Scientist: The target is a DUF1918 domain-containing protein from Streptomyces, possibly just one domain of it: MSEYTEGDRVHLRNMAGGVMFNEKGHPITFRVVKVIEWENGSHNFVLHTHDRNAERMYGGSIGFPARTLKRAE

The starting binder is an antibody Fv: VH: EVQLVESGAEVKKPGSSVKVSCKASGYTFNTYAIHWVRQAPGQGLEWMGGIIIFFGVPYYAQKFQGRVTITADESTSTAYMELSSLRSEDTAVYYCARGLPNFSRPLDVWGQGTTVTVSS VL: QSALTQPASVSGSLGQSVTISCTGTSSDIGYLGYVSWYQQHPGKAPNLMIYENNRASGVSNRFSGSKSGNTASLTISGLQAEDEADYYCSSLTEKLERVFGGGTKLTVL

This is the structural model for those sequences.
């Protein structure tokens, strides 16, 4: 069973564990729009956000592993 | 001035491994991804995989899963591709290329290519 | 096997226009689009020319891209001798893998 499901709200976090912020200093919130299951049972999560710059950089075309995500409040 | 400089040509025997390096300069290394694309003699371009540097997350084409390992060292601004269990059909030019982390974005800067020859 | 179909060769005379097609499926070009085009001269690395309908920096306005359904097109107008090269299209599949067309050799007559 995957840690996140479609519709979940998440933040992306860097290798140090800090969440990503937009240019205005607010944490960027993504929504999980697709869950990809691999042959070994692991999952990657495709994200969408209304933040234009973050969507261009990270939206729609990358499957993120759970360790790069944090549940948004 | 953005540049990707790859390591030198390699001659390898079947069954061995090769590790190609790709040193980046002229930009902030961890804000981009590095991709690996190969081209066999007289053939087209074939994507092998890539790595999103900021997160340290590699991605592999299904064809190469289990044989390719892509890594990066932020301290030296260098990406690596290692291909194991080499066969003669792995003889190709191996390019590294830069793109934004969103893989739908194009490969805007390319290395000069590394020729790998696999022969007995 | 390439996932995207391009003609093996096209030709045109100096000063004329040619169009190179790139046909995929609903699982790649038809999935999200995001087609890019690369030019490769013999012995050189590929060069980004076009992303969707946008030219890469320094690319002549003689180059343009378009897309309809599962087919993308690269049009080169005012052909010059230096346009003679191989051209590759590329797209992302719904499994998030990058794929390339088989390449098109452009000959300028």
């Amino acid at each position: 069973m995957s840690e996140y499901t479609e519709g979940d709200r998440v933040h992306l976090r860097n290798m140090a564990g800090g969440v990503m912020f937009n240019e205005k200093g607010h944490p960027i919130t993504f929504r999980v729009v697709k869950v990809i299951e691999w042959e070994n049972g692991s999952h990657n999560f495709v994200l969408h956000t209304h933040d234009r710059n973050a969507e261009r950089m990270y939206g729609g075309s990358i499957g993120f592993p759970a360790r790069t995500l944090k549940r948004a409040e | 001035e953005v540049q990707l400089v790859e390591s030198g040509a390699e001659v390898k025997k079947p069954g061995s491994s090769v590790k190609v390096s790709c040193k980046a300069s002229g930009y902030t290394f961890n804000t981009y991804a590095i991709h690996w694309v190969r081209q066999a003699p007289g053939q087209g371009l074939e994507w092998m995989g890539g790595i999103i540097i900021f997160f340290g997350v590699p991605y592999y084409a299904q064809k190469f899963q289990g044989r390719v390992t892509i890594t990066a060292d932020e301290s030296t601004s260098t990406a690596y591709m290692e291909l194991s269990s080499l066969r003669s059909e792995d003889t190709a030019v191996y390019y590294c290329a830069r793109g934004l982390p969103n893989f739908s974005r194009p490969l805007d800067v390319w290395g000069q290519g590394t020729t790998v020859t696999v022969s007995s | 096997q390439s996932a995207l179909t391009q003609p093996a060769s096209v030709s045109g005379s100096l000063g004329q226009s040619v169009t190179i097609s790139c046909t995929g499926t609903s699982s790649d070009i038809g999935y999200l689009g995001y087609v890019s085009w690369y030019q490769q001269h013999p012995g050189k690395a590929p060069n980004l020319m076009i992303y969707e309908n946008n030219r890469a920096s320094g690319v002549s306005n003689r180059f343009s891209g378009s897309k309809s359904g599962n087919t993308a097109s690269l049009t080169i107008s005012g052909l010059q001798a230096e346009d003679e090269a191989d051209y590759y299209c590329s797209s992302l599949t719904e499994k998030l893998e990058r794929v390339f067309g088989g390449g098109t050799k452009l000959t300028v007559l």

Where does it sit?

Colleague: On a site that includes the target's Arg56, Met57 and Tyr58 in a helix, the loop from Gly59 to Pro65, and a patch around Asn14 and Met20. Binder residues carry H: or L: for the heavy or light chain, numbered sequentially along each; target residues have no prefix. All structures, and all verdicts on whether binding rises, falls or holds, are computed rather than measured.

Scientist: The first candidate has isoleucine in place of H:Phe54, which rests against Asn14, and serine in place of L:Thr93, which has no lasting target contact. Does it bind more strongly than the start?

Colleague: Yes, stronger binding is predicted, and it becomes the running best. H:Ile54, in CDR-H2, brushes Asn14, Met15, Met20 and Tyr58, while L:Ser93 stays unengaged. A smaller hydrophobic side chain may suit this patch, but neither swap can be credited alone.

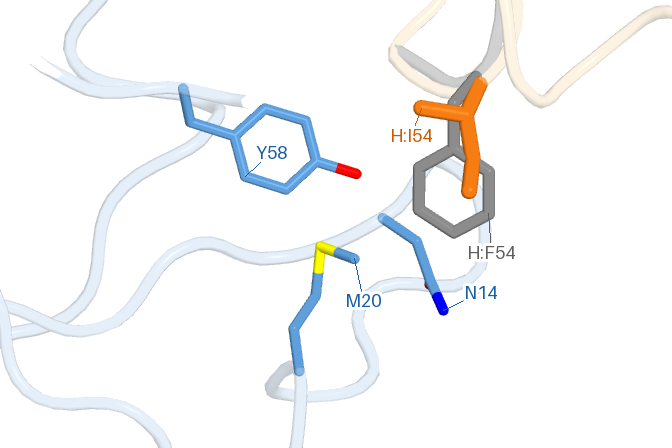
Isoleucine in place of H:Phe54 near Asn14, Met20 and Tyr58, with the old side chain gray, the new orange and target residues blue. Only one of the repeated predictions is pictured each time, with dashes for its possible hydrogen bonds; the text goes by what most predictions agree on, which may be fewer bonds.

Scientist: In CDR-H3, H:Asn102 hydrogen-bonds to the backbone of Glu55, Arg56, Met57 and Gly59, and H:Phe103 leans on Ile62. Assess whether tyrosine in place of each damages binding.

Colleague: It does; predicted binding suffers badly, so both are dropped. No reliable pose emerges. A bulky ring probably cannot reproduce asparagine's close hydrogen bonds, though either swap could contribute.

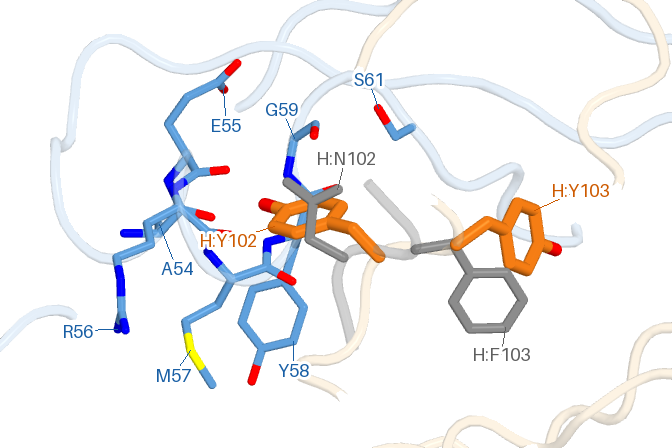
Tyrosines in place of H:Asn102 and H:Phe103, overlaid on the earlier pose beside target residues Ala54 to Gly59 and Ser61.

Scientist: With proline in place of H:Ile53, which grazes Met15, does binding go down?

Colleague: No, it is predicted to go up, and the proline is kept. It too only grazes Met15, so contacts don't explain the gain. Proline restricts the backbone and might steady the loop.

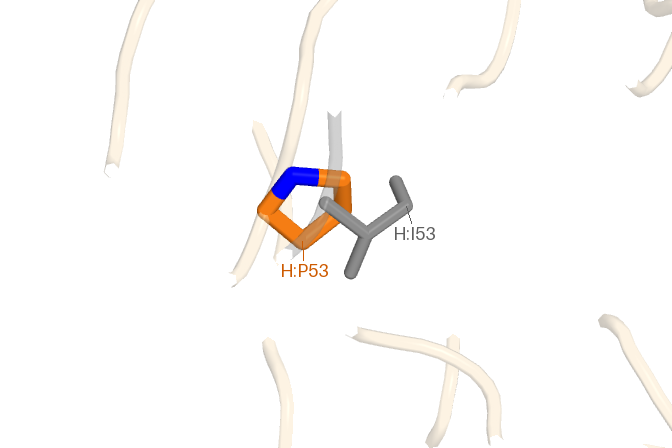
Proline in place of H:Ile53, with no target residue near enough to draw.

Scientist: L:Glu94 lightly touches Lys34. Does aspartate in its place bring stronger binding than the running best?

Colleague: No; computed binding is about equal, and glutamate stays. The shorter aspartate has no lasting target contact, suggesting that the touch on Lys34 matters little.

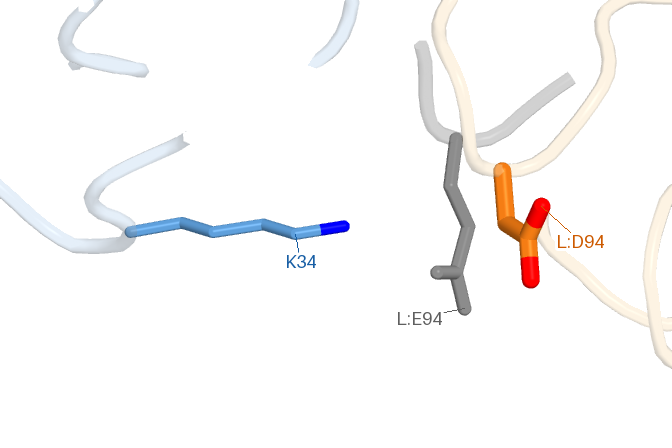
Aspartate in place of L:Glu94, near Lys34.

Scientist: H:Phe55 nestles among Leu12, Arg13, Asn14, Met20, Tyr58 and Phe64, and its backbone hydrogen-bonds to Arg67. Assess whether tyrosine in its place harms binding.

Colleague: It does, severely, in the prediction, so phenylalanine remains. The variant cannot be placed with confidence. Tyrosine adds only a hydroxyl, but this largely hydrophobic pocket may offer it neither room nor a partner.

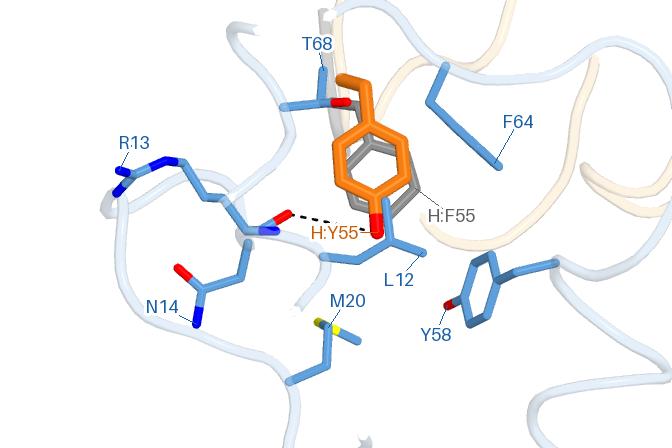
Tyrosine in place of H:Phe55, with Leu12, Asn14, Met20, Tyr58 and Phe64.

Scientist: H:Tyr59 hydrogen-bonds to the Gly63 backbone, and H:Arg105 skims Arg56. With asparagine in place of H:Tyr59 and methionine in place of H:Arg105, does binding fall?

Colleague: Yes, modelled binding falls steeply, and neither is kept. H:Asn59 meets Ile62, H:Met105 lies against Arg56, and H:Asn102 and H:Phe103 gain contacts, but the Gly63 bond disappears. Asparagine may be too short to make it, though the swaps' effects aren't separated.

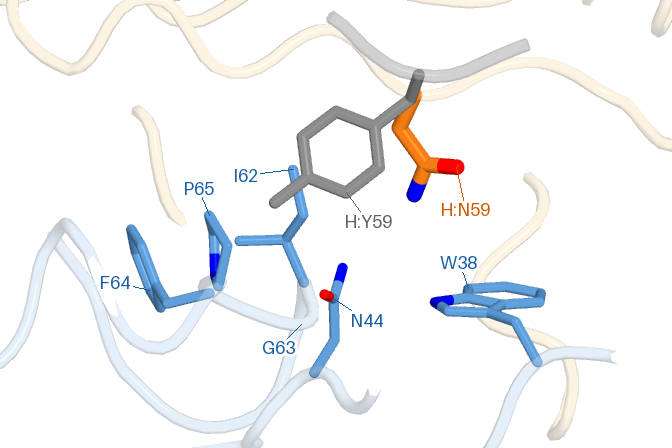
Asparagine in place of H:Tyr59, near Trp38, Asn44 and Ile62 to Pro65.

Scientist: H:Pro53 grazes Met15, while H:Ile54 touches Met20 and shares a backbone hydrogen bond with Met15. Do glycine in place of H:Pro53 and tryptophan in place of H:Ile54 strengthen binding?

Colleague: No, predicted binding weakens greatly, and the running best stands. Glycine makes no steady contact; tryptophan presses on Asn14 and Met20 without the Met15 bond. Extra flexibility, extra bulk or both may unsettle the loop.

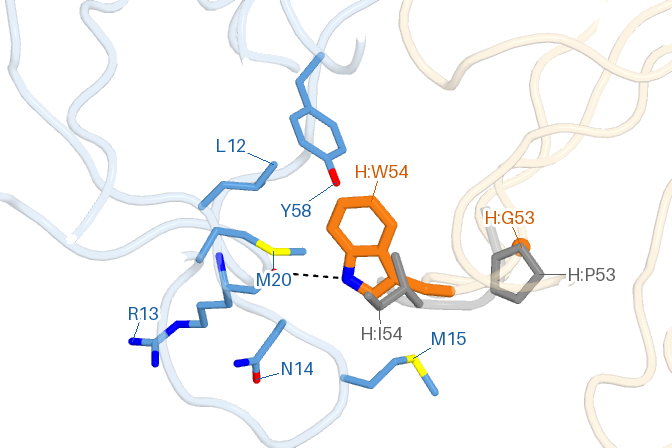
Glycine in place of H:Pro53 and tryptophan in place of H:Ile54, near Leu12 to Met15, Met20 and Tyr58.

Scientist: Assess whether glutamate in place of H:Asn102, which bonds to the backbone of Arg56, Met57 and Gly59, damages binding.

Colleague: It does; computed binding suffers heavily, so asparagine stays. Glutamate bonds to the Ile62 and Gly63 backbone instead. H:Pro101 and H:Arg105 gain contacts, but H:Phe55 loses Asn14, H:Val57 loses Pro65, and H:Tyr59 loses Gly63. Longer, charged and lacking a side-chain hydrogen-bond donor, glutamate seems to force a poorer arrangement.

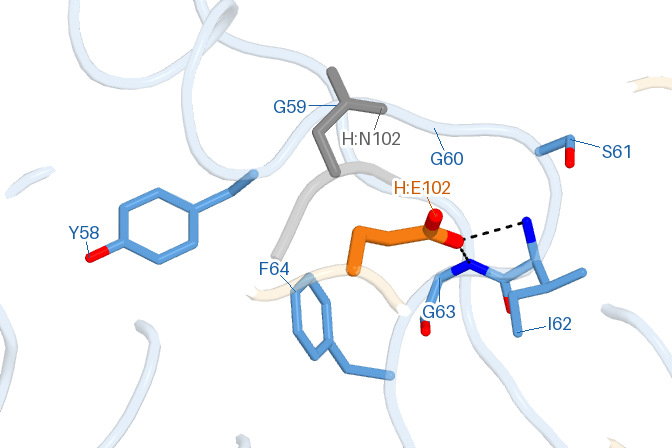
Glutamate in place of H:Asn102, beside target residues Tyr58 to Phe64.

Scientist: H:Pro101 sits against Met57 and Tyr58. With serine in its place, does binding drop?

Colleague: Yes, a large drop is predicted, and proline is retained. Serine keeps Tyr58 but loses Met57, probably giving up both nonpolar packing and loop rigidity.

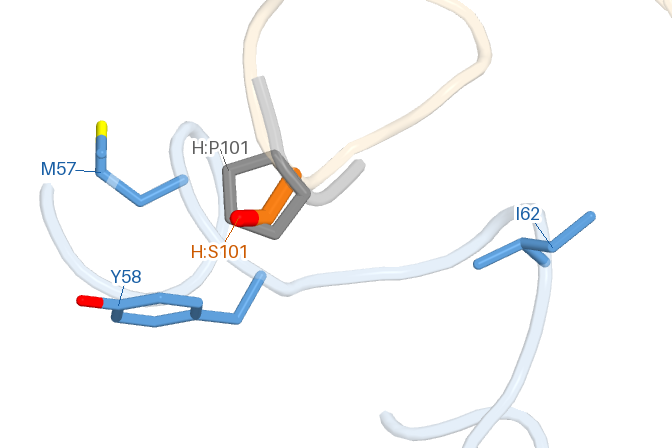
Serine in place of H:Pro101, near Met57, Tyr58 and Ile62.

Scientist: The backbone of H:Gly56 hydrogen-bonds to Arg67. Does methionine in its place give stronger binding?

Colleague: No; modelled binding roughly matches the running best, which keeps glycine. Methionine preserves the bond and reaches Met15, but that added contact apparently brings little net benefit.

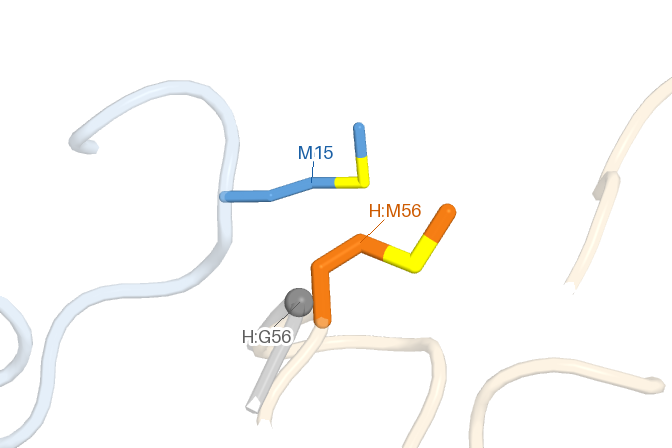
Methionine in place of H:Gly56, near Met15.

Scientist: H:Leu100 lies against Arg56 and Met57. Assess whether phenylalanine in its place hurts binding.

Colleague: It does; expected binding is far weaker, so leucine stays. The ring touches the same residues, and H:Arg105 settles against Arg56, but H:Asn102 loses its bond to the Arg56 backbone. The bulkier side chain may disturb the loop's fit.

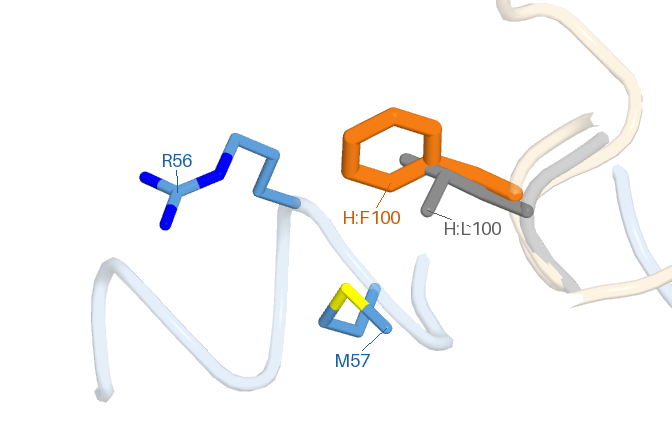
Phenylalanine in place of H:Leu100, beside Arg56 and Met57.

Scientist: Take leucine in place of H:Ile54, which contacts Met15 and Met20, and glutamine in place of L:Glu94, which brushes Lys34. Does binding go down?

Colleague: Yes, it is predicted to go down, and both are discarded. Leucine keeps the Met15 bond and Met20 contact and adds Asn14, while glutamine has no steady partner. The contacts offer no clear explanation, and neither swap is isolated.

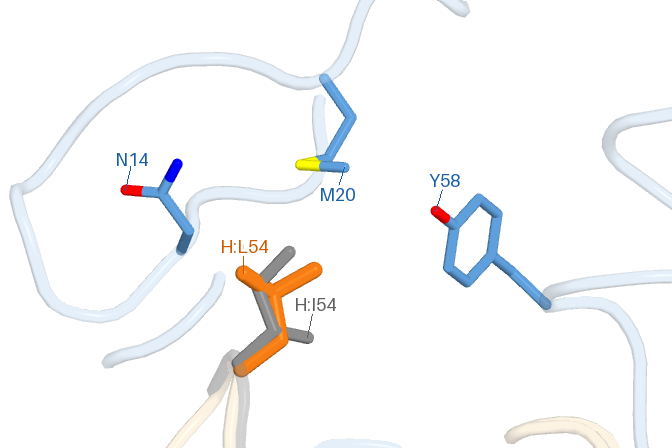
Leucine in place of H:Ile54, near Asn14, Met20 and Tyr58.

Scientist: H:Pro58 only just reaches Arg67. Does alanine in its place bring stronger binding than the running best?

Colleague: Yes, computed binding strengthens, and alanine is carried forward. It has no lasting contact itself, but framework residue H:Gln62 gains a hydrogen bond to Glu39, and H:Arg105 rests on Arg56. Removing proline may let the neighbouring backbone settle more favorably.

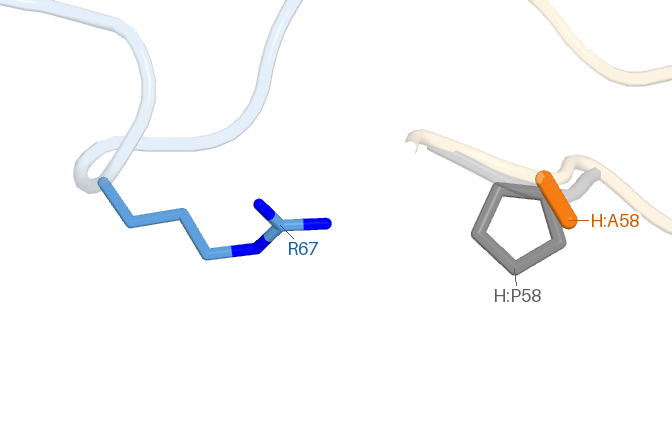
Alanine in place of H:Pro58, near Arg67.

Scientist: H:Pro101 contacts Met57 and Tyr58, and L:Leu92 contacts Ser61. Assess whether arginine in place of H:Pro101, with phenylalanine in place of L:Leu92, damages binding.

Colleague: It does; predicted binding suffers greatly, and neither is adopted. Arginine hydrogen-bonds with Met57 and Tyr58, phenylalanine adds Ile62, and L:Glu94 forms a salt bridge with Lys34, yet H:Gln62 loses Glu39 and H:Arg105 loses Arg56. Proline's shape may matter more than the added bonds, although the light-chain swap could share responsibility.

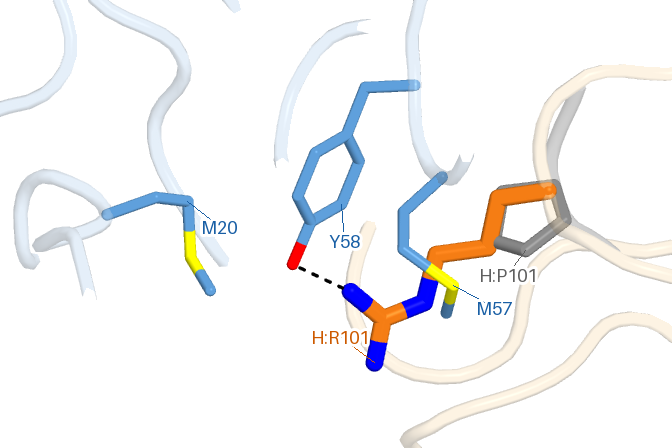
Arginine in place of H:Pro101, near Met20, Met57 and Tyr58.

Scientist: H:Ile34 has no steady target contact, while H:Asn102 bonds to the backbone of Glu55, Arg56, Met57 and Gly59. With methionine in place of H:Ile34 and serine in place of H:Asn102, does binding decline?

Colleague: Yes, modelled binding declines, leaving the running best unchanged. Methionine stays unengaged. Serine keeps the Met57 and Gly59 bonds but loses those to Glu55 and Arg56, plausibly through shorter reach, though an effect of methionine cannot be excluded.

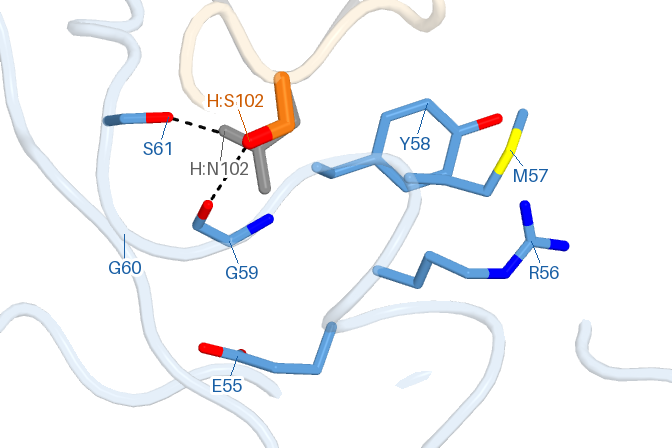
Serine in place of H:Asn102, beside target residues Glu55 to Ser61.

Scientist: Which candidate is best overall?

Colleague: The one combining H:Pro53, H:Ile54, H:Ala58 and L:Ser93. It has a confidently modelled interface and is predicted to bind far better than the start: VH: EVQLVESGAEVKKPGSSVKVSCKASGYTFNTYAIHWVRQAPGQGLEWMGGIIPIFGVAYYAQKFQGRVTITADESTSTAYMELSSLRSEDTAVYYCARGLPNFSRPLDVWGQGTTVTVSS VL: QSALTQPASVSGSLGQSVTISCTGTSSDIGYLGYVSWYQQHPGKAPNLMIYENNRASGVSNRFSGSKSGNTASLTISGLQAEDEADYYCSSLSEKLERVFGGGTKLTVL

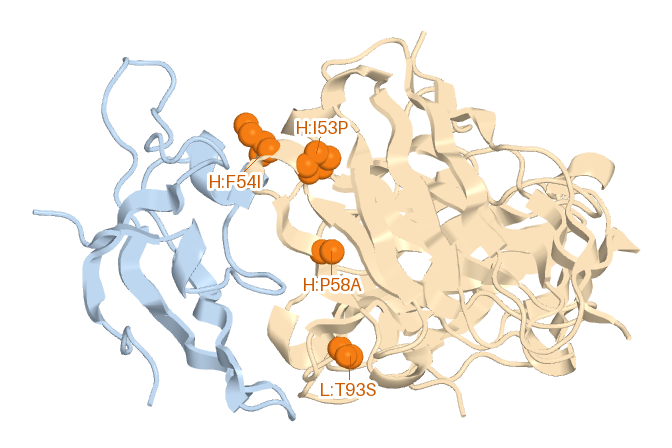
The whole final complex, with the target pale blue, the binder pale orange and side chains that differ from the start as orange spheres.

Scientist: What does this target want from a binder?

Colleague: The predictions favor hydrophobic packing together with hydrogen bonds to the target's backbone, mostly from the heavy chain. Single swaps support phenylalanine at H:55 in the pocket by Met20 and Phe64, leucine at H:100 and proline at H:101 against Met57, and asparagine's short, neutral amide at H:102. Paired swaps more tentatively favor isoleucine at H:54 and tyrosine at H:59, reaching Gly63. H:Phe103 and L:Leu96 add nonpolar cover over Ile62.

The predicted gains from single swaps come where CDR-H2 scarcely meets the target, with proline at H:53 and alanine at H:58, perhaps by tuning loop shape. The predictions argue against a hydroxyl on H:Phe55, an aromatic ring at H:100, and replacing H:Pro101 or H:Asn102, even when the replacement offers new contacts.